How a nanobody might hold the edge of a DUF6482 family protein

Our target was a DUF6482 family protein from the bacterium Dongshaea marina, possibly just one domain of it. DUF stands for domain of unknown function, so I'll talk about its surface rather than its biology.

Here is the target sequence: MQLSQFLNWADHGGHPPCYLMRCAEGLGYALEVEVHHHIEPVIDKKGTPYRFDSLDQAEHFLKKHGIHKAELILSLPYDEMVGEAIQQGEGQQTIPLQF

The binder was a nanobody, a single antibody domain that reaches its target mainly through three loops, CDR1, CDR2 and CDR3. Its starting sequence was: QVQLVESGGGPVEAGGSLRLSCAASGRTGGIASMAWFRQAPGKEREFLSVLAPVLGTTSIADSVKGRFTMSRDPAKITVYLQMNGLKPEDTAVYYCAAANFLSTSRYYQPDIYQDWGQGTQVTVSS

Predicted complex (target, then binder):
Amino acid sequence: MQLSQFLNWADHGGHPPCYLMRCAEGLGYALEVEVHHHIEPVIDKKGTPYRFDSLDQAEHFLKKHGIHKAELILSLPYDEMVGEAIQQGEGQQTIPLQF
Amino acid sequence: QVQLVESGGGPVEAGGSLRLSCAASGRTGGIASMAWFRQAPGKEREFLSVLAPVLGTTSIADSVKGRFTMSRDPAKITVYLQMNGLKPEDTAVYYCAAANFLSTSRYYQPDIYQDWGQGTQVTVSS
């Protein structure tokens, strides 16, 4: 979803179902949104994923647009995935955020 | 239905160390954050540290930074508070708390935590 579409949805009381994907080392957190039962990236005009340097930065941005909750998505280490794909079934955990 | 039990408190001399433990039981799969608080006589509860699964410690109070360290058991249902360089002003009841969400803006507020332990007394003598 384009960032402009996401902001138009959020700023008009739409309450987009937001996710924050923890990226690889030092790359921060990518903003994602659930649309039609699928989670997809929020992207700029260049197709670059919209990212934050910290959870605090992400919460501040979302709160400014009337969003007070999100799900933080974390990838499990490979050795934990082999025997234990419990919740999302894909080696991911989610942490509910409220702000 | 989460039960939290603190242990490891007791008397200690100034400059000493203690390690507190908090064991969680019951519906622990819903825990998104765990925190340590303390309450000295006649004072309000004071935030010390908060930890989230996989993320580790996400905040620690400035008043104890460098002396106190929060950690967890790799089994993920027990958290610890390592307290070094203890001072008489650290004398308090220490509480473990748990919440079903994490917040970077409200983590220090006791009212966000749904479950609390009974507390463990730490007494630091001169």
């Amino acid at each position: 979803m384009q960032l402009s579409q996401f902001l138009n949805w959020a700023d008009h009381g739409g309450h987009p179902p937001c996710y924050l994907m923890r990226c690889a080392e030092g790359l921060g957190y990518a903003l994602e949104v659930e649309v039609h039962h699928h989670i997809e990236p929020v992207i700029d005009k260049k197709g670059t994923p919209y990212r934050f340097d910290s959870l605090d930065q992400a919460e501040h941005f979302l709160k400014k647009h009337g969003i007070h909750k999100a799900e933080l998505i974390l990838s499990l280490p490979y050795d934990e995935m082999v025997g234990e794909a419990i919740q999302q079934g894909e080696g991911q955990q989610t942490i509910p955020l409220q702000f | 239905q989460v039960q939290l039990v603190e242990s490891g408190g007791g008397p200690v001399e100034a400059g000493g160390s203690l390690r507190l433990s908090c064991a969680a039981s019951g519906r622990t799969g819903g825990i998104a954050s765990m925190a340590w608080f303390r309450q000295a006589p006649g004072k309000e509860r004071e935030f010390l540290s908060v930890l989230a699964p996989v993320l580790g410690t996400t905040s620690i109070a400035d008043s104890v930074k460098g002396r106190f360290t929060m950690s967890r058991d790799p089994a993920k249902i027990t958290v610890y508070l390592q307290m070094n360089g203890l001072k008489p002003e650290d004398t308090a009841v220490y509480y473990c708390a748990a919440a079903n969400f994490l917040s970077t803006s409200r983590y220090y507020q006791p009212d966000i935590y749904q479950d609390w332990g009974q507390g463990t007394q730490v007494t630091v003598s001169s």

Both chains are numbered straight through from their first residue. Everything I'll describe, structures and outcomes alike, was computed by a structure prediction model, and none of it has been tested at the bench.

The site had three parts. Strands offered a greasy patch, Leu72, Leu74, Ile95 and Leu97, with Pro96 and Gln98 in the same stretch. A helix contributed Leu55 and two acids, Asp56 and Glu59. Phe99, the last residue of the chain, sat in a loop. In the starting model, the binder's Val54 and Leu55, from CDR2, covered the greasy patch. From CDR3, Phe101 lay against Pro96 and Gln98, Leu102 paired backbone to backbone with those same two residues, Ser103 hydrogen-bonded to the backbone of Gln98, and Thr104 reached the helix. Each round mutated the parent sequence, meaning the best design so far.

The first round combined two CDR3 mutations, leucine 102 to methionine and aspartate 111 to glutamate. The double mutant was predicted to bind about as strongly as the parent sequence, which stayed in place. Leu102 had packed on the target's Leu97; Met102 did too, and added Ile95, while its backbone bonds to Pro96 and Gln98 survived. Position 111 had no steady contact before or after. Methionine is also greasy, and its longer, flexible chain probably suits this patch just as well.

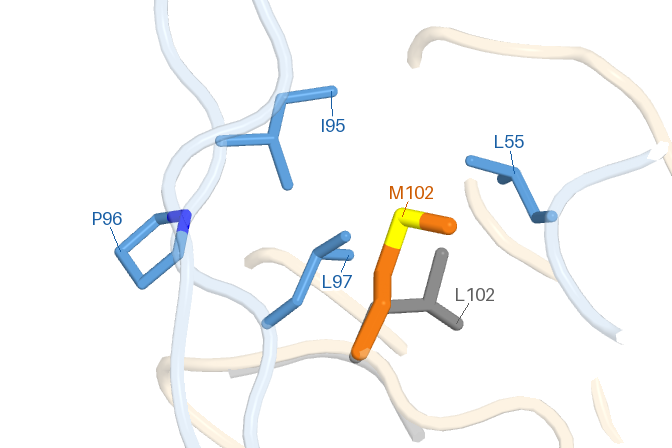
Close-up of leucine 102 to methionine beside the target's Leu55, Ile95, Pro96 and Leu97, with the old side chain gray, the new one orange and the target blue. These views use one predicted model apiece and draw its polar contacts as dashes; some don't hold up in repeat predictions, and the text doesn't count them.

Next came serine 103 to asparagine with threonine 104 to asparagine. The computed effect on binding, judged against the parent sequence, was a large reduction, and the pair was dropped. Ser103 had held the backbone of Gln98, while Thr104 had packed on the target's Leu55, Asp56 and Glu59 and hydrogen-bonded to Glu59. The model could not place the mutant reliably, so its new contacts can't be read. Asparagine is polar enough to hydrogen-bond, but it is bulkier than serine and lacks threonine's methyl group, which may be what hurt.

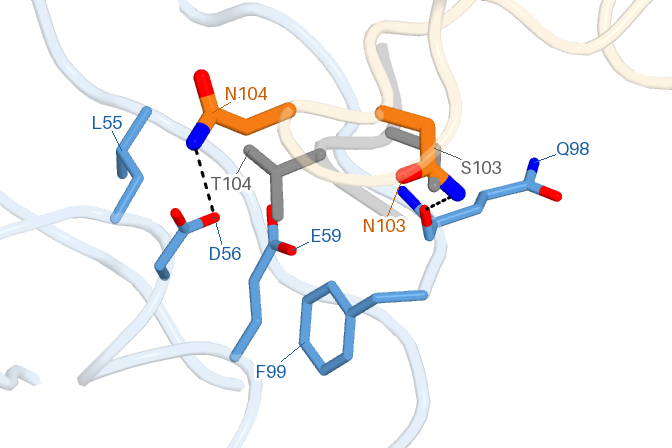
Close-up of serine 103 to asparagine and threonine 104 to asparagine near the target's Leu55, Asp56, Glu59, Gln98 and Phe99.

The following round paired alanine 32 to proline, in CDR1, with phenylalanine 101 to leucine, in CDR3. Predicted binding was sharply diminished, and the parent sequence stood. Ala32 had only grazed Ile95 and Pro96, whereas Phe101 had packed firmly on Pro96 and Gln98. Again the mutant had no dependable placement. Leucine is greasy but lacks the flat aromatic ring, and proline stiffens a backbone; either could have contributed, and the round can't separate them.

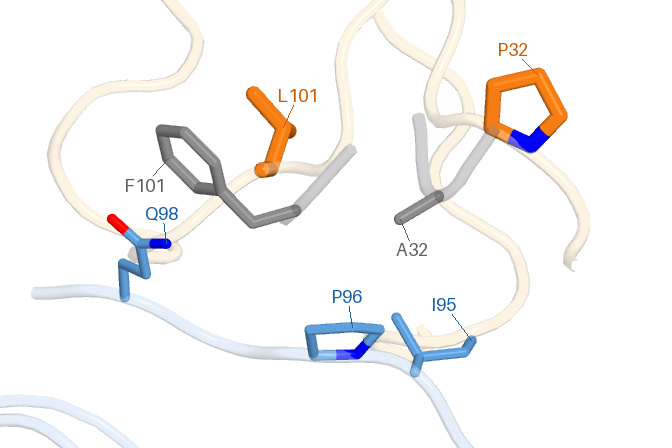
Close-up of phenylalanine 101 to leucine and alanine 32 to proline, laid onto the earlier design's pose, with the target's Ile95, Pro96 and Gln98.

We then returned to the neighboring pair, with serine 103 to leucine and threonine 104 to valine. In silico, the variant's affinity fell far below that of the parent sequence, which was kept. Valine is close to threonine in size and could in principle still pack near the helix, but it has no hydroxyl to bond with Glu59. Leucine likewise can't replace serine's bond to the Gln98 backbone. Losing that polar chemistry is a plausible reason for the drop, though the model gave no trustworthy mutant contacts to confirm it.

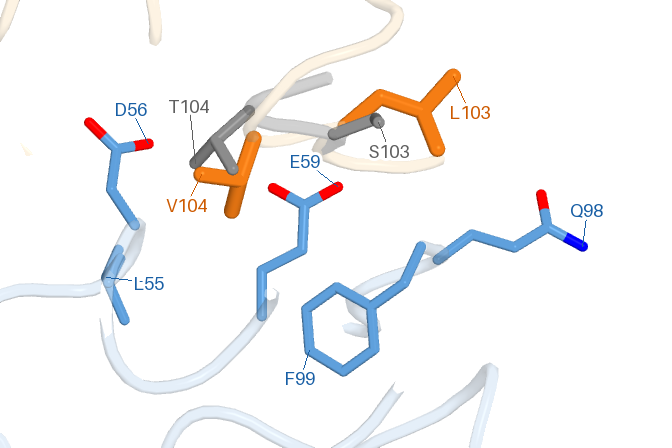
Close-up of threonine 104 to valine and serine 103 to leucine near the target's Leu55, Asp56, Glu59, Gln98 and Phe99.

Leucine 55 to tyrosine, in CDR2, was joined by arginine 106 to isoleucine, in CDR3. This double mutant was predicted to bind less strongly, so it was not carried forward. The binder's Leu55 had been buried against the target's Leu72, Leu74 and Ile95, while Arg106 had only brushed Gln98. Tyrosine is larger and carries a polar hydroxyl, an awkward fit, I'd suggest, for a greasy patch that leucine already filled. The mutant's own pose was too uncertain to show where the ring went.

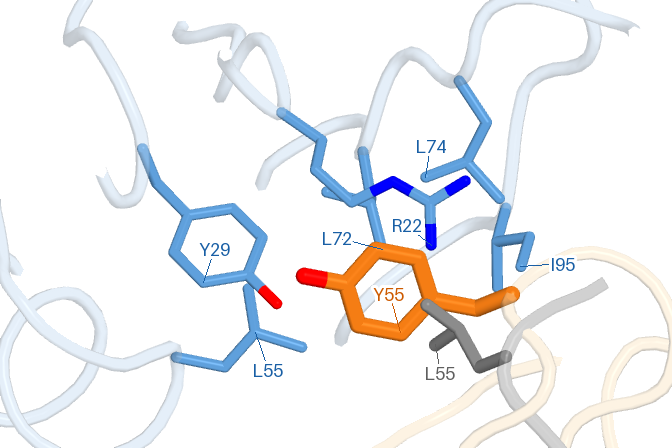
Close-up of leucine 55 to tyrosine, laid onto the earlier design's pose, near the target's Arg22, Tyr29, Leu55, Leu72, Leu74 and Ile95.

Leucine 102 to methionine then came back alone. Its computed effect on binding was neutral, and the parent sequence was unchanged. The contacts matched those of the first round: Met102 reached Ile95 as well as Leu97 and kept its backbone pairing. Around it, the binder's Val54 shifted from Leu74 to Ile95, and Arg106 settled on Phe99. By itself, then, this swap between two greasy side chains looked tolerated rather than helpful, and glutamate 111 had made no visible difference on top of it.

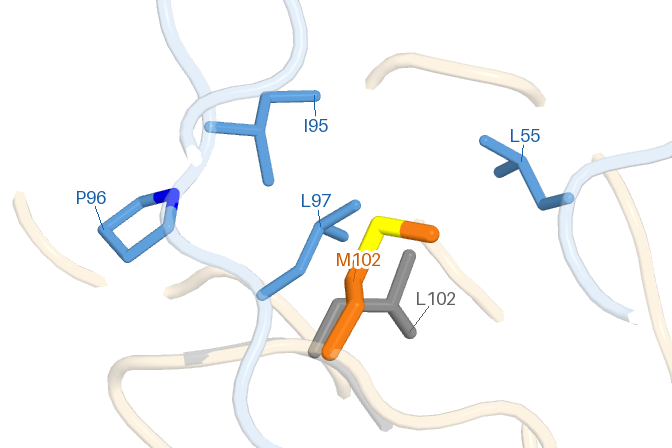
Close-up of leucine 102 to methionine on its own, with the target's Leu55, Ile95, Pro96 and Leu97.

Asparagine 100 to valine was tested with serine 103 to isoleucine, both in CDR3. Predicted target binding was strongly diminished, and the parent sequence remained. Asn100 had made only glancing contact with Pro96, so it had little to lose there. Ser103 had its bond to the Gln98 backbone, and isoleucine, bulky and purely greasy, can't make one with its side chain. That is the likelier source of trouble, although the mutant could not be placed with confidence.

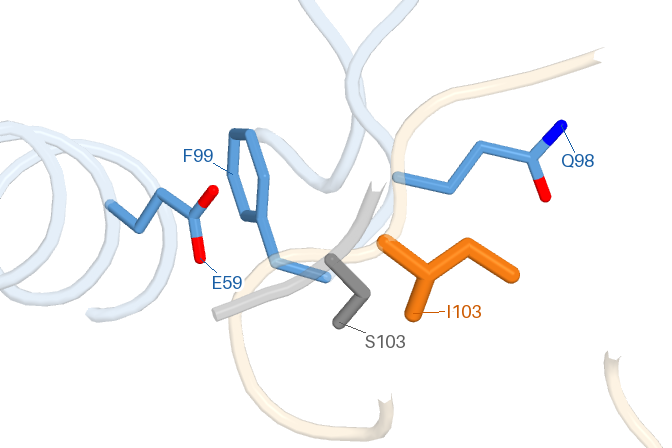
Close-up of serine 103 to isoleucine, laid onto the earlier design's pose, near the target's Glu59, Gln98 and Phe99.

Asparagine 100 to histidine was made alone. In silico, the variant's affinity was on par with that of the parent sequence, which therefore stayed. His100 touched Pro96 as lightly as Asn100 had. Elsewhere the binder's Leu55 let go of Leu74 and Ile95, while Val54 picked up Ile95 and Arg106 picked up Phe99. Those losses and gains may have offset each other. Position 100 seems to sit at the margin, where one polar side chain can stand in for another.

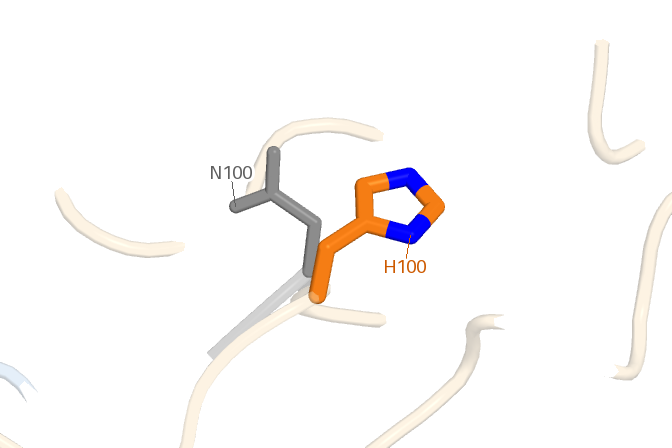
Close-up of asparagine 100 to histidine, with no target residue close enough to be drawn.

Threonine 104 to asparagine was tried again, this time with arginine 106 to tyrosine. The pair was predicted to bind less strongly than the parent sequence, and it was set aside. Thr104 had been the main link to the target's helix, through packing on Leu55, Asp56 and Glu59 and bonds to Glu59; Arg106 had barely met Gln98. Asparagine can hydrogen-bond but has no methyl group to pack, which may have weakened that link. With both positions changed and no reliable pose, the blame can't be assigned.

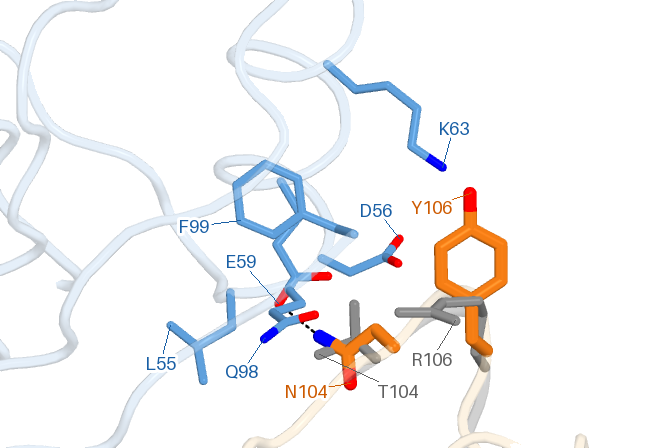
Close-up of threonine 104 to asparagine and arginine 106 to tyrosine, near the target's Leu55, Asp56, Glu59, Lys63, Gln98 and Phe99.

Serine 103 to glutamine was a single mutation. Its computed effect on binding was a large reduction, and the parent sequence held. Glutamine can hydrogen-bond, as serine did to the backbone of Gln98, but it is much longer. Since nothing else had changed, this round ties the loss to position 103 itself. The likeliest reading is that there is little room here, though the mutant's placement was too uncertain to show a clash.

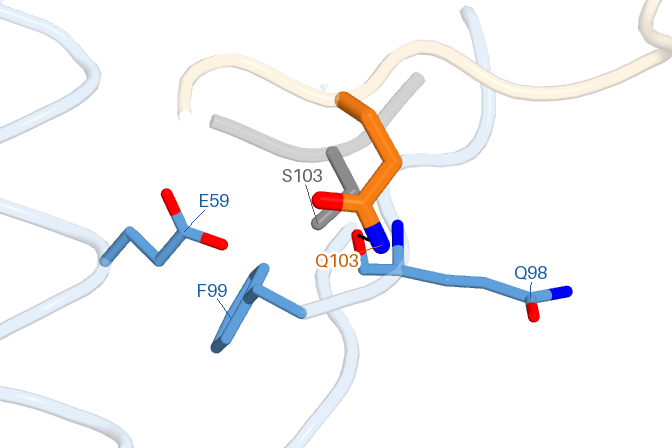
Close-up of serine 103 to glutamine near the target's Glu59, Gln98 and Phe99.

Valine 54 to alanine, in CDR2, was combined with leucine 102 to methionine. Predicted binding was enhanced, and this double mutant became the new parent sequence. Ala54 packed on Ile95 where Val54 had packed on Leu74. Met102 lay on Ile95 and Leu97 and kept its backbone bonds, Arg106 now packed on Phe99, and the binder's Leu55 gave up Ile95. Methionine 102 alone had been neutral, so the gain came either from alanine 54 or from the two together. A smaller side chain at 54 may leave more room around Ile95.

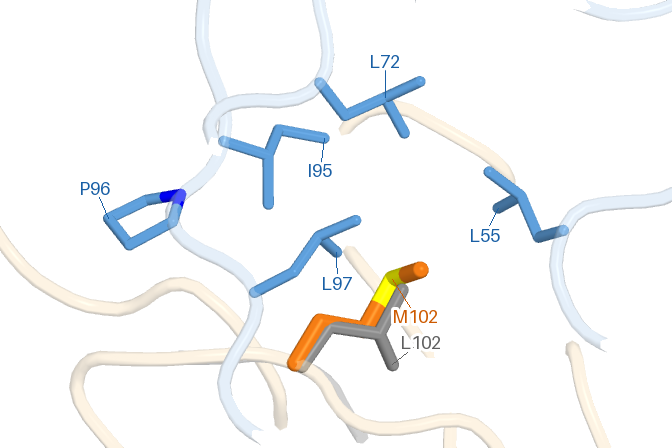
Close-up of leucine 102 to methionine in the double mutant, with the target's Leu55, Leu72, Ile95, Pro96 and Leu97.

On that new background, phenylalanine 101 to methionine was paired with serine 103 to threonine. In silico, the variant's affinity dropped far below that of the parent sequence, which was retained. Phe101 had been packing on Pro96 and Gln98, and methionine brings grease without a ring. Threonine keeps serine's hydroxyl but adds a methyl group, so even that small increase in bulk may be unwelcome at 103. The two effects can't be separated, and the model offered no firm pose.

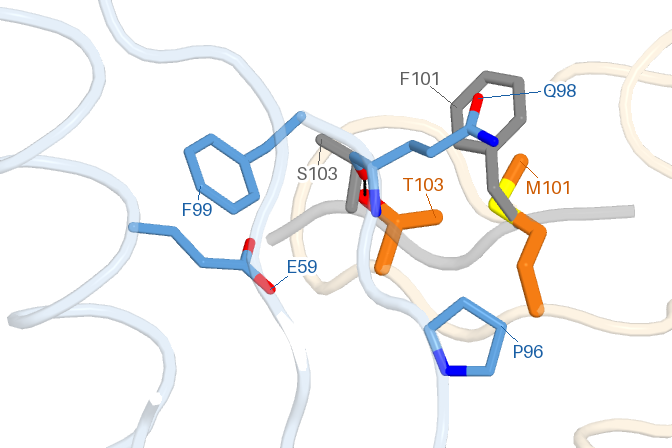
Close-up of phenylalanine 101 to methionine and serine 103 to threonine, with the target's Glu59, Pro96, Gln98 and Phe99.

Asparagine 100 to phenylalanine went in with arginine 106 to tyrosine. The pair was predicted to bind much less strongly, and the parent sequence was kept. Asn100 had only skimmed Pro96, but Arg106 was by now packed on Phe99. Tyrosine could in principle stack on that ring, yet it has neither arginine's charge nor its long flexible chain. Two large aromatics arrived at once, and without a reliable placement the contacts don't say which did the harm.

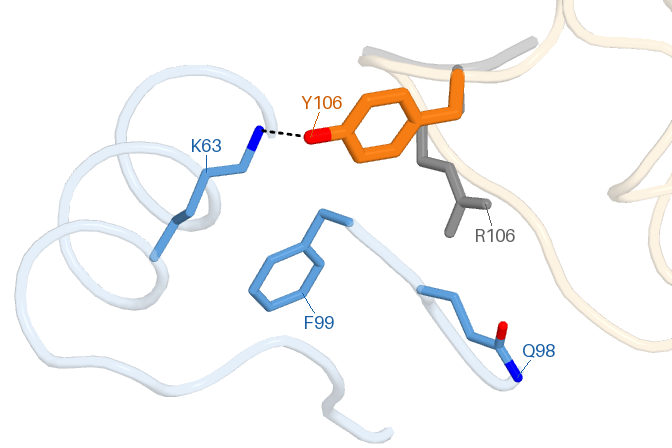
Close-up of arginine 106 to tyrosine near the target's Lys63, Gln98 and Phe99.

Glycine 56 to asparagine, in CDR2, was joined by alanine 99 to valine, in CDR3. The computed effect on binding was an improvement, and both mutations were carried forward. Neither position had a steady contact with the target, before or after. The one change noted was the binder's Leu55 packing on Leu72. Perhaps the mutations steadied the loops from within, since glycine is the most flexible residue, but the contacts don't establish that, and the two were never tested apart.

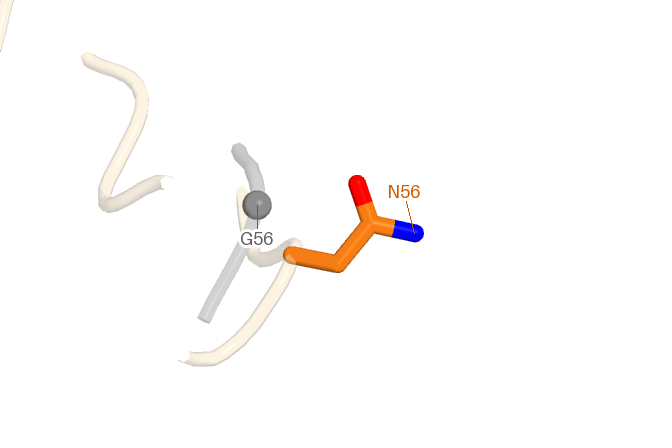
Close-up of glycine 56 to asparagine, with no target residue close enough to be drawn.

Leucine 55 to glutamine was then combined with threonine 104 to aspartate. Predicted binding was severely diminished, and the parent sequence stayed. The binder's Leu55 had been packing on Leu72 and Leu74, and glutamine puts a polar group into that greasy setting. Thr104 had been hydrogen-bonding to both Asp56 and Glu59, and aspartate sets a negative charge beside two acids, where repulsion would be expected. Either change could plausibly hurt; no confident pose emerged to weigh them.

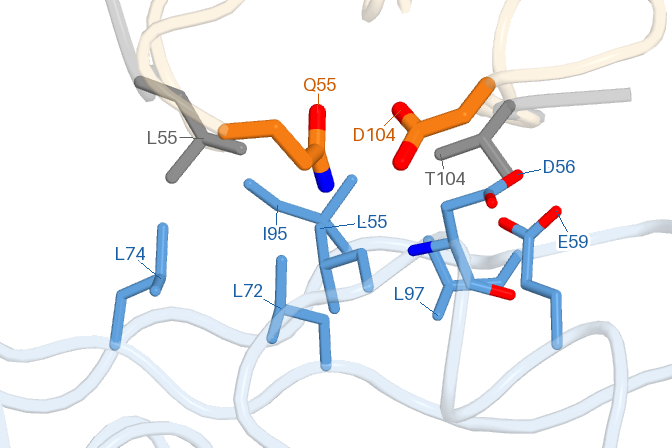
Close-up of threonine 104 to aspartate and leucine 55 to glutamine, laid onto the earlier design's pose, near the target's Leu55, Asp56, Glu59, Leu72, Leu74, Ile95 and Leu97.

Leucine 55 to phenylalanine was paired with arginine 106 to histidine. In silico, the variant's affinity declined steeply relative to the parent sequence, which was kept. Phenylalanine is as greasy as this patch could ask for, so polarity can't be the complaint at 55; its larger, rigid ring may simply not fit where leucine did. Histidine is shorter than arginine and may have lost the packing on Phe99. The mutant's pose was unreliable, so both remain suspects.

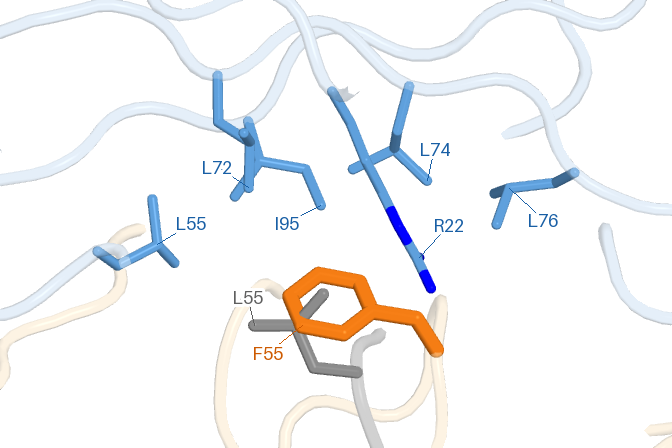
Close-up of leucine 55 to phenylalanine, with the target's Arg22, Leu55, Leu72, Leu74, Leu76 and Ile95.

Serine 33 to methionine, in CDR1, was made alone. This mutant was predicted to bind more strongly, and it replaced the parent sequence. Neither Ser33 nor Met33 made a steady contact with the target, so the contacts don't explain the gain. A larger greasy side chain might help pack the binder's own loops, but that is only a guess.

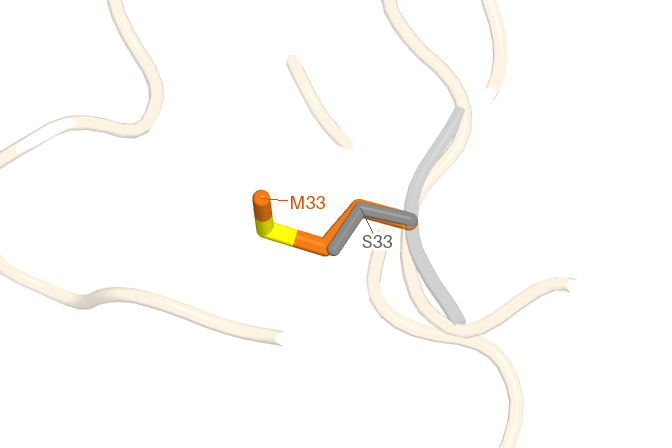
Close-up of serine 33 to methionine, with no target residue close enough to be drawn.

That was the last round, and its product was the best design overall. It carries methionine 33, alanine 54, asparagine 56, valine 99 and methionine 102, and its predicted binding was far better than the start's, with moderate confidence in the modelled interface.

The final sequence was: QVQLVESGGGPVEAGGSLRLSCAASGRTGGIAMMAWFRQAPGKEREFLSVLAPALNTTSIADSVKGRFTMSRDPAKITVYLQMNGLKPEDTAVYYCAAVNFMSTSRYYQPDIYQDWGQGTQVTVSS

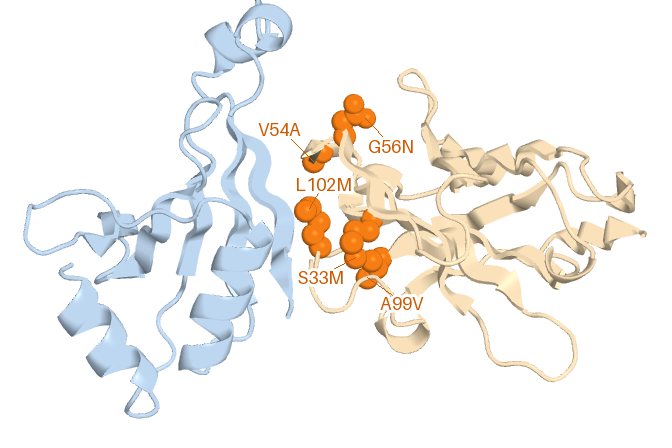
The whole final complex, target pale blue and binder pale orange, with the side chains that differ from the start shown as orange spheres.

So what does this target want from a binder? The predictions favor a small serine at 103, bonded to the backbone of Gln98. Five replacements there, all larger, came with large predicted losses, and glutamine did so alone. At 104 they favor threonine, which both packs on the helix and hydrogen-bonds to its acids; asparagine, valine and aspartate all went with losses, though never by themselves. Avoiding a negative charge beside Asp56 and Glu59 is sensible chemistry too.

For the greasy patch, the predictions favor leucine at 55 over tyrosine, phenylalanine or glutamine, and phenylalanine at 101 over leucine or methionine, again with the caution that each swap had a partner. Position 102 accepts leucine or methionine while its backbone holds Pro96 and Gln98. Alanine at 54 looks promising alongside methionine 102. Arginine at 106 is worth keeping for its packing on Phe99, though its replacements were never tested alone. Position 100 tolerates histidine. And the gains with mutations at 33, 56 and 99 suggest looking beyond the contact surface, even when the contacts can't tell us why.